The target is a bacterial methylated-DNA--[protein]-cysteine S-methyltransferase, a protein that repairs alkylated guanine in DNA.

Target sequence: MTYSLSVPLYGVFKYKMNDKGLTDLEWLDGIKTEGDENDPLGLGDLLKRYFIGERINFGDIPIDYGNINSTYRRILEIVRSIPYGKVHTYSEIGEMIGKPRYARVVGNAMRINPCPIVIPCHRVIGKNGLGGYGFGIQKKLLLLKLEGVMVC

The starting design is a minibinder of 90 residues: MKNKKPISPDKKLGFLEALIHVSAGLKKKGKSKEEVVAFAEEQYRKLKEKRDLSRYGFSEEILGDLIAKLYDTQLDKYPPAPASALEKFF

This is the structural model for those sequences.
């Protein structure tokens, strides 16, 4: 089932759910959509509240990872545990899974993240900068500023 | 009165949407990006004076940045509205 949400100033979000949970989320540029935002998990309401600056914990939203391999799935689950307004480096995430040399693998997991924002890959940064982001560095910076993270 | 009423998420979202349409109207009348941003920041300050926004991390700086980006990209696509459209939120 496909849902969509327009958030003033932030754009359009499209997301899909199945009987196991959220499968993907996409952040699009746009001004308005006519879509069903009345999803069974209440994700649309949480997203609206998040983007107006409420401290939202998405940790209770079930996610269907599909065919994502077990290593990436472990990494994505660790990333889900990063609290609102906190960040970790790619290497720190690797250390948390017992793989201290996995910073590149962590980066690959961030690139295949099917559900950005809900899985907060924007909270994973490099030692010397923000690192990448699937929707562009400006959107990553925007999310971090919204969460009160000082980024220089 | 010193006690401000909290603002619901839906009412805050409604204010931001109305502000976009008013900003579109200002741009259509020939206002510069800097003038539209200043107006939007002023309206948000007025909202803060009347409503308790302390639960939200959304700042005037974030609002100004978003309005400035919108001015340069998609603001012309919004139906304009008069500034009076904001009055119901105060």
């Amino acid at each position: 089932m496909t849902y969509s949400l327009s958030v003033p100033l932030y754009g359009v979000f499209k997301y899909k759910m199945n009987d196991k949970g959220l499968t993907d989320l996409e952040w699009l540029d746009g001004i308005k959509t006519e879509g069903d935002e009345n999803d069974p998990l209440g994700l649309g309401d949480l997203l609206k509240r998040y983007f107006i600056g409420e401290r939202i914990n998405f940790g209770d939203i079930p996610i269907d990872y599909g065919n994502i391999n077990s290593t990436y799935r472990r990494i994505l689950e660790i990333v889900r545990s990063i609290p609102y307004g906190k960040v970790h480096t790619y290497s720190e995430i690797g250390e948390m899974i017992g793989k201290p040399r996995y910073a590149r693998v962590v980066g690959n997991a961030m690139r295949i993240n099917p559900c950005p924002i809900v899985i907060p890959c924007h909270r994973v940064i490099g030692k010397n900068g923000l690192g990448g982001y699937g929707f562009g560095i400006q959107k990553k910076l925007l999310l971090l500023k919204l969460e009160g993270v000082m980024v220089c | 009165m010193k006690n401000k009423k909290p603002i619901s998420p839906d009412k805050k979202l409604g204010f931001l949407e109305a502000l976009i349409h008013v900003s579109a109207g200002l741009k259509k009348k020939g206002k510069s990006k800097e003038e539209v941003v200043a107006f939007a920041e002023e309206q948000y300050r007025k909202l803060k004076e009347k409503r308790d926004l302390s639960r939200y991390g959304f700042s005037e700086e974030i609002l100004g940045d978003l309005i400035a980006k919108l001015y340069d990209t998609q603001l012309d696509k919004y139906p304009p509205a008069p500034a009076s459209a904001l009055e119901k939120f105060f």

The site on the target comprises Pro8, Leu9 and Tyr10, the loop from Asp29 to Ile31, a helix and loop spanning Lys48 to Glu54, and a helical face bearing Lys139, Leu142, Lys145 and Leu146. The binder meets it mainly through its first and third helices and the loop preceding the third. All structures and outcomes described here are computed predictions, plausible but untested by measurement. Each round makes one mutation in the parent sequence, the best design up to that point.

The first round introduces L70Q in the third helix, where the leucine only grazes target Leu9. The variant's predicted affinity rises far above that of the parent sequence, and the mutation is carried forward. Gln70 forms a hydrogen bond to the backbone of Leu9, probably satisfying a polar group that leucine cannot.

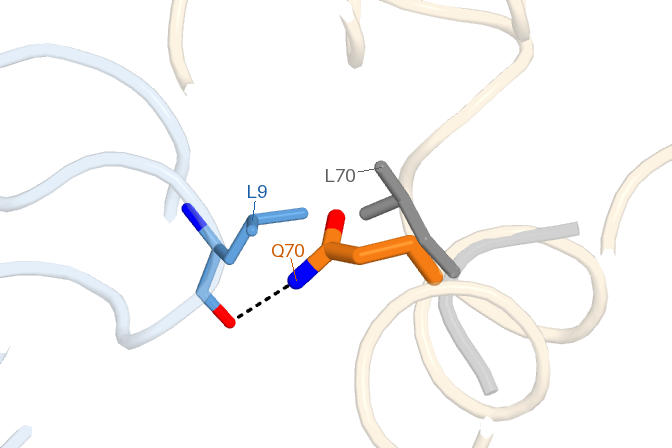
L70Q is shown beside target Leu9, with the old side chain in gray, the new one in orange and the target residue in blue. Dashes in these pictures mark polar contacts in a single prediction; some don't hold up in repeat predictions, and the text doesn't count them.

D65F replaces a third-helix aspartate that forms a salt bridge with target Lys145. Against the parent sequence, the prediction is worse, and Asp65 stays. The phenylalanine rests against target Leu142, but this nonpolar contact apparently does not repay the lost charge pair.

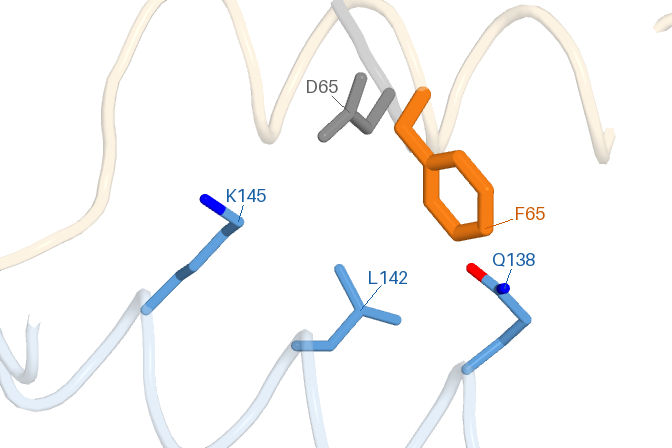
D65F is shown with target Gln138, Leu142 and Lys145.

The neighbouring binder residue, Leu66, lies against target Leu9, Tyr10 and Leu142. Under L66M, modelled binding is impaired, and the mutation is dropped. Methionine reaches the same residues, which suggests that its flexible, unbranched chain suits this hydrophobic patch less well than leucine does.

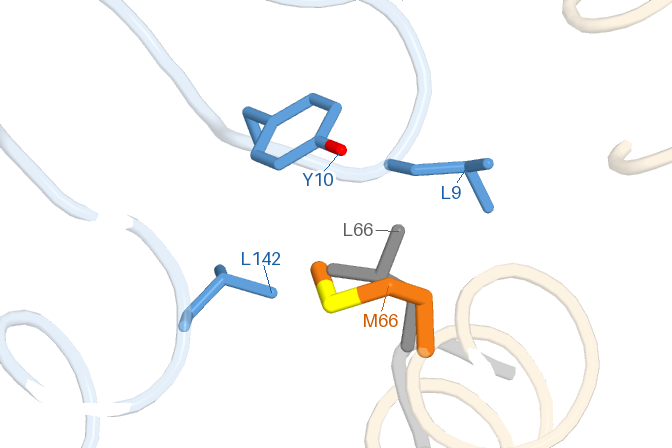
L66M is shown with target Leu9, Tyr10 and Leu142.

K77R alters the end of the third helix, where the lysine has only marginal contact with target Ile31. Here the mutation lowers predicted binding and is set aside. Arginine is just as peripheral, and the contacts do not explain the loss.

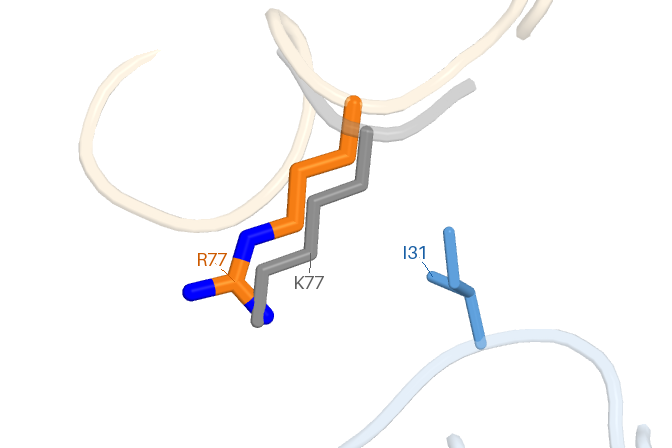
K77R is shown with target Ile31.

The next round, Q70Y, exchanges the glutamine bonded to the backbone of target Leu9 for an aromatic residue. Computed affinity sinks below that of the parent sequence, so Gln70 remains. Tyrosine leans on Leu9 without the hydrogen bond, and the backbone bond between binder Gly57 and target Gly53 also disappears. These losses seem to outweigh a new salt bridge from binder Lys69 to target Asp29.

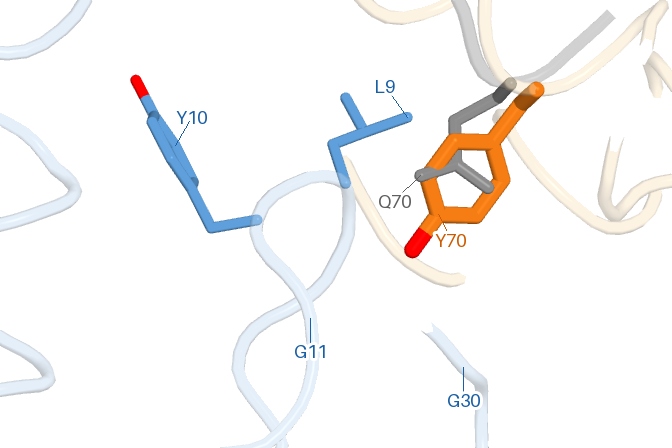
Q70Y is shown with target Leu9, Tyr10, Gly11 and Gly30.

In the first helix, I20K places a charge where isoleucine contacts target Leu9. The variant is predicted to be about equivalent to the parent sequence, which is retained. Lysine still touches Leu9, presumably using its aliphatic stem in place of the isoleucine.

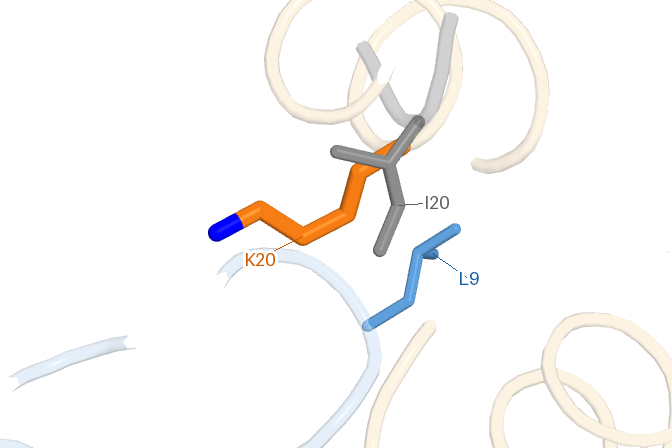
I20K is shown with target Leu9.

P9D changes a first-helix proline that brushes target Arg49, Ile52 and Glu54. Binding is expected to be impaired, and the proline is kept. The aspartate contacts Ile52 and forms a salt bridge with Arg49, but it also sits near the negative Glu54. That repulsion may cost more than the new pair provides.

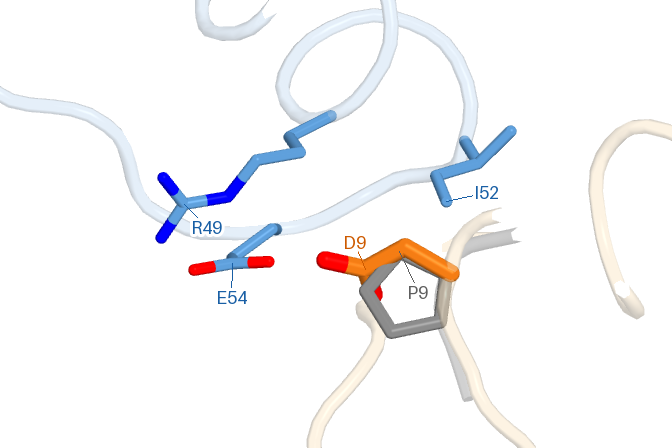
P9D is shown with target Arg49, Ile52 and Glu54.

K12L, also in the first helix, replaces a lysine that lies against target Ile52 and donates a hydrogen bond to its backbone. Here the mutation raises predicted binding and joins L70Q in the parent sequence. Leu12 gives up the hydrogen bond but keeps the contact with Ile52. A likely reason for the gain is that leucine covers this nonpolar side chain without the cost of drawing a charge out of water.

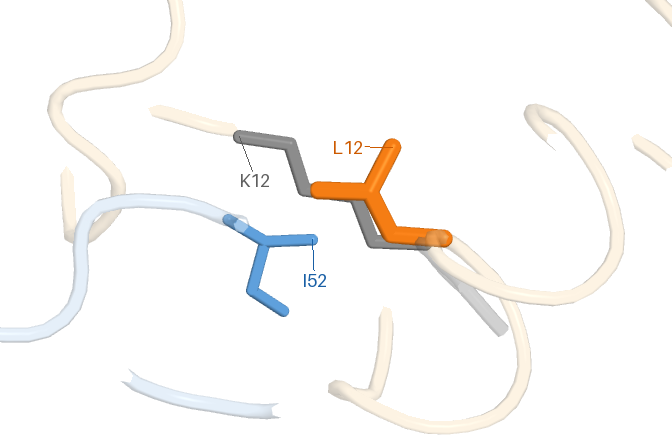
K12L is shown with target Ile52.

D65E lengthens the binder's acidic side chain paired with target Lys145. Modelled affinity stays about level with the parent sequence, and the mutation is not adopted. Glutamate preserves the salt bridge, so, taken with D65F, the result suggests that charge matters more than length here.

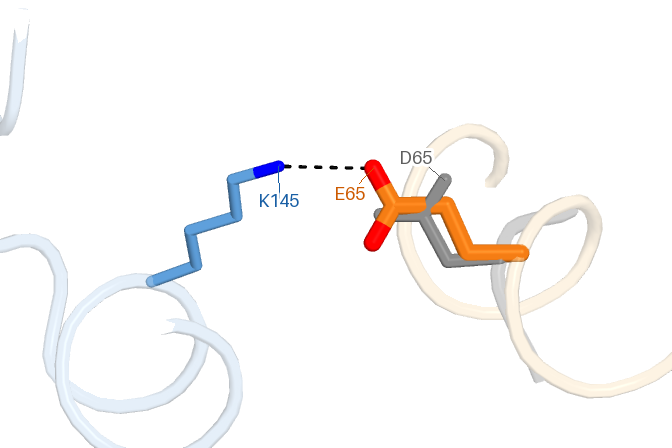
D65E is shown with target Lys145.

K77E reverses the charge of the binder lysine that skims target Ile31. The prediction is roughly equivalent, leaving the parent sequence unchanged. Glutamate is equally remote from Ile31. The position seems not to need a positive charge, although the earlier loss with arginine remains unexplained.

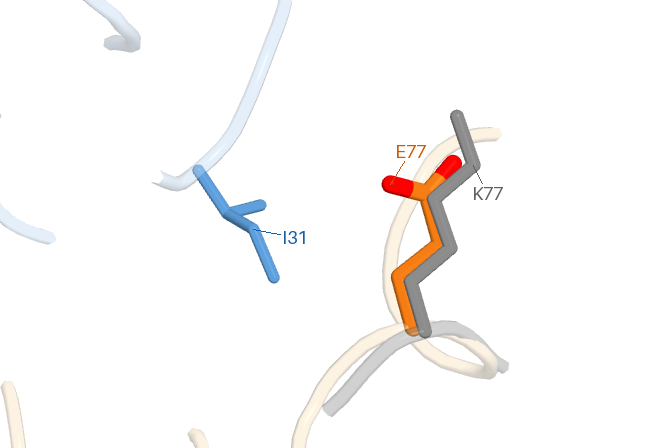
K77E is shown with target Ile31.

L66Q puts a polar amide where the binder's leucine meets target Leu9, Tyr10 and Leu142. Predicted binding is impaired, and Leu66 is retained. Glutamine keeps these neighbours and even adds a hydrogen bond to the Leu9 backbone. Since methionine also fares worse, the patch probably favors both the shape and the nonpolar character of leucine.

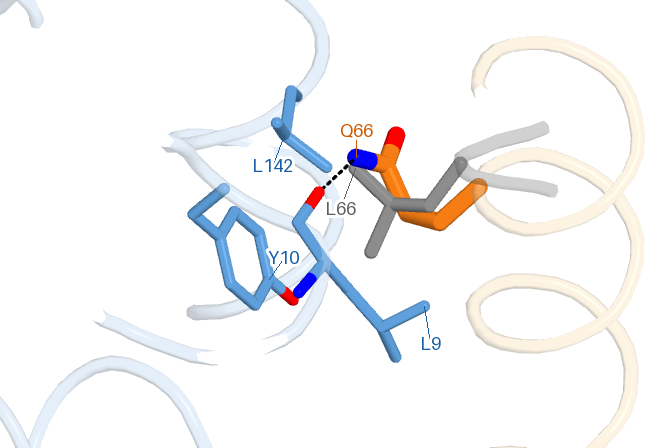
L66Q is shown with target Leu9, Tyr10 and Leu142.

P9A removes the ring of binder Pro9, which in the current parent sequence rests on target Arg49. Here the mutation keeps computed binding steady and is not carried forward. Alanine makes only glancing contact with target Arg49, Ile52 and Glu54. The ring thus appears dispensable, implying that the P9D penalty comes from the aspartate itself.

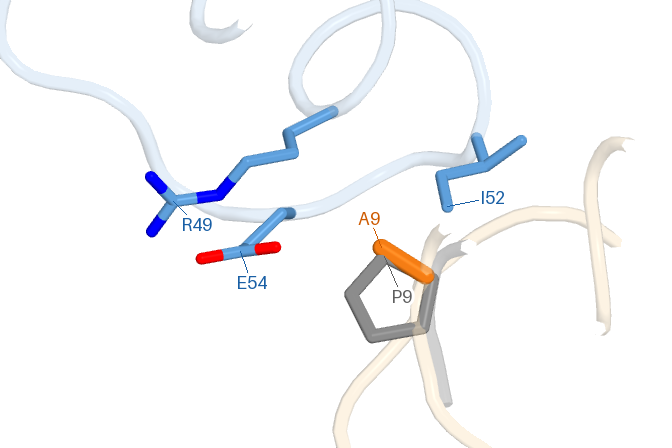
P9A is shown with target Arg49, Ile52 and Glu54.

In the binder's loop, R55M replaces an arginine that pairs with target Glu54 while lying near the like charge of target Arg49. Expected affinity stays level with the parent sequence, and Arg55 remains. Methionine scarcely reaches target Gly53 and Glu54. An attraction and a repulsion are removed together, and they may roughly cancel.

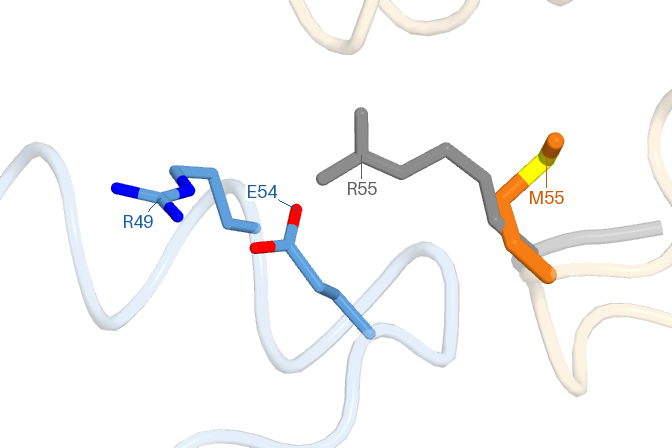
R55M is shown with target Arg49 and Glu54.

L63I substitutes an isomer for a third-helix leucine that has little contact with target Leu9. Against the parent sequence, the prediction is far worse, and the mutation is discarded. Isoleucine touches Leu9 just as lightly, and binder Phe58 gains a contact with target Leu146, so the contacts do not account for the loss. Branching close to the backbone may disturb the helix or the binder's own core.

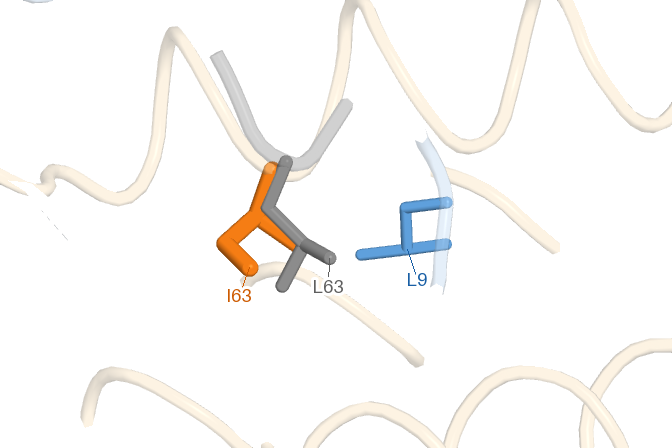
L63I is shown with target Leu9.

F58L shrinks a binder loop residue that sits against target Tyr10 and Ile52. Modelled binding is essentially preserved, and the parent sequence stands. Leucine keeps the Ile52 contact and loses Tyr10, while binder Gln70 settles against target Leu9. A smaller hydrophobic side chain seems sufficient.

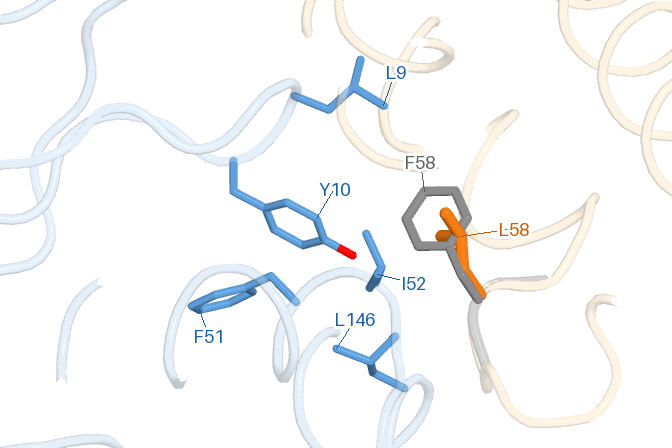
F58L is shown with target Leu9, Tyr10, Phe51, Ile52 and Leu146.

E61L removes a third-helix glutamate that forms a salt bridge with target Lys145. Here the mutation leaves predicted binding about steady and is not taken up. Leu61 finds no lasting partner on the target, and binder Ile62 loses its contact with Lys145. The bridge may be expendable because binder Asp65 already pairs with the same lysine.

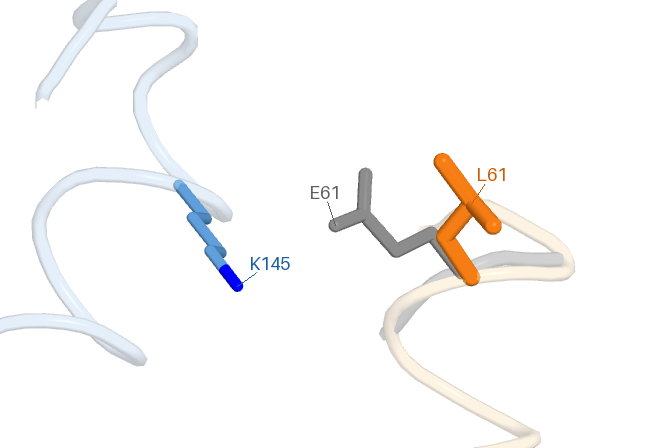
E61L is shown with target Lys145.

The best design overall carries K12L and L70Q. It is predicted to bind far better than the starting design, and its interface is modelled with confidence.

Final sequence: MKNKKPISPDKLLGFLEALIHVSAGLKKKGKSKEEVVAFAEEQYRKLKEKRDLSRYGFSEEILGDLIAKQYDTQLDKYPPAPASALEKFF

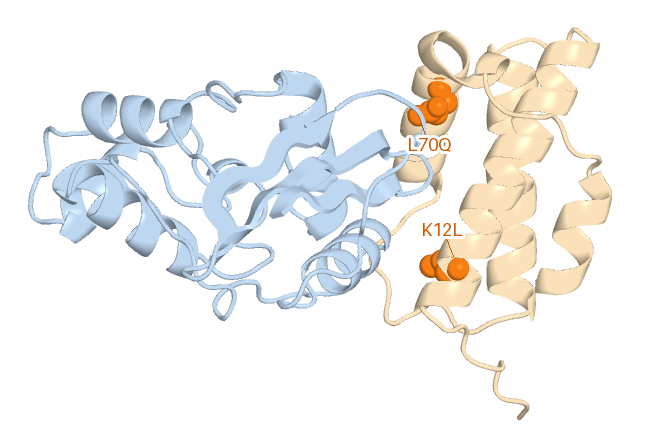
The final complex is shown with the target in pale blue, the binder in pale orange and the side chains changed by K12L and L70Q as orange spheres.

The predictions favor a binder that covers the target's nonpolar surface around Leu9, Tyr10, Ile52 and Leu142 and adds well-placed polar contacts. On the binder, this means glutamine at position 70 to bond with the Leu9 backbone, leucine at 12 against Ile52, leucine at 66 in the hydrophobic patch, and either acidic residue at 65 facing target Lys145. Leu63 is best preserved despite its slight contact. Binder positions 20, 55, 58 and 61 tolerate the substitutions tried, as do position 9 with alanine and 77 with glutamate. The predictions disfavor isoleucine at 63 most strongly, and also the aromatic residues tried at 65 and 70, methionine or glutamine at 66, aspartate at 9 and arginine at 77. An added hydrogen bond or salt bridge is expected to help only where the whole side chain suits its surroundings.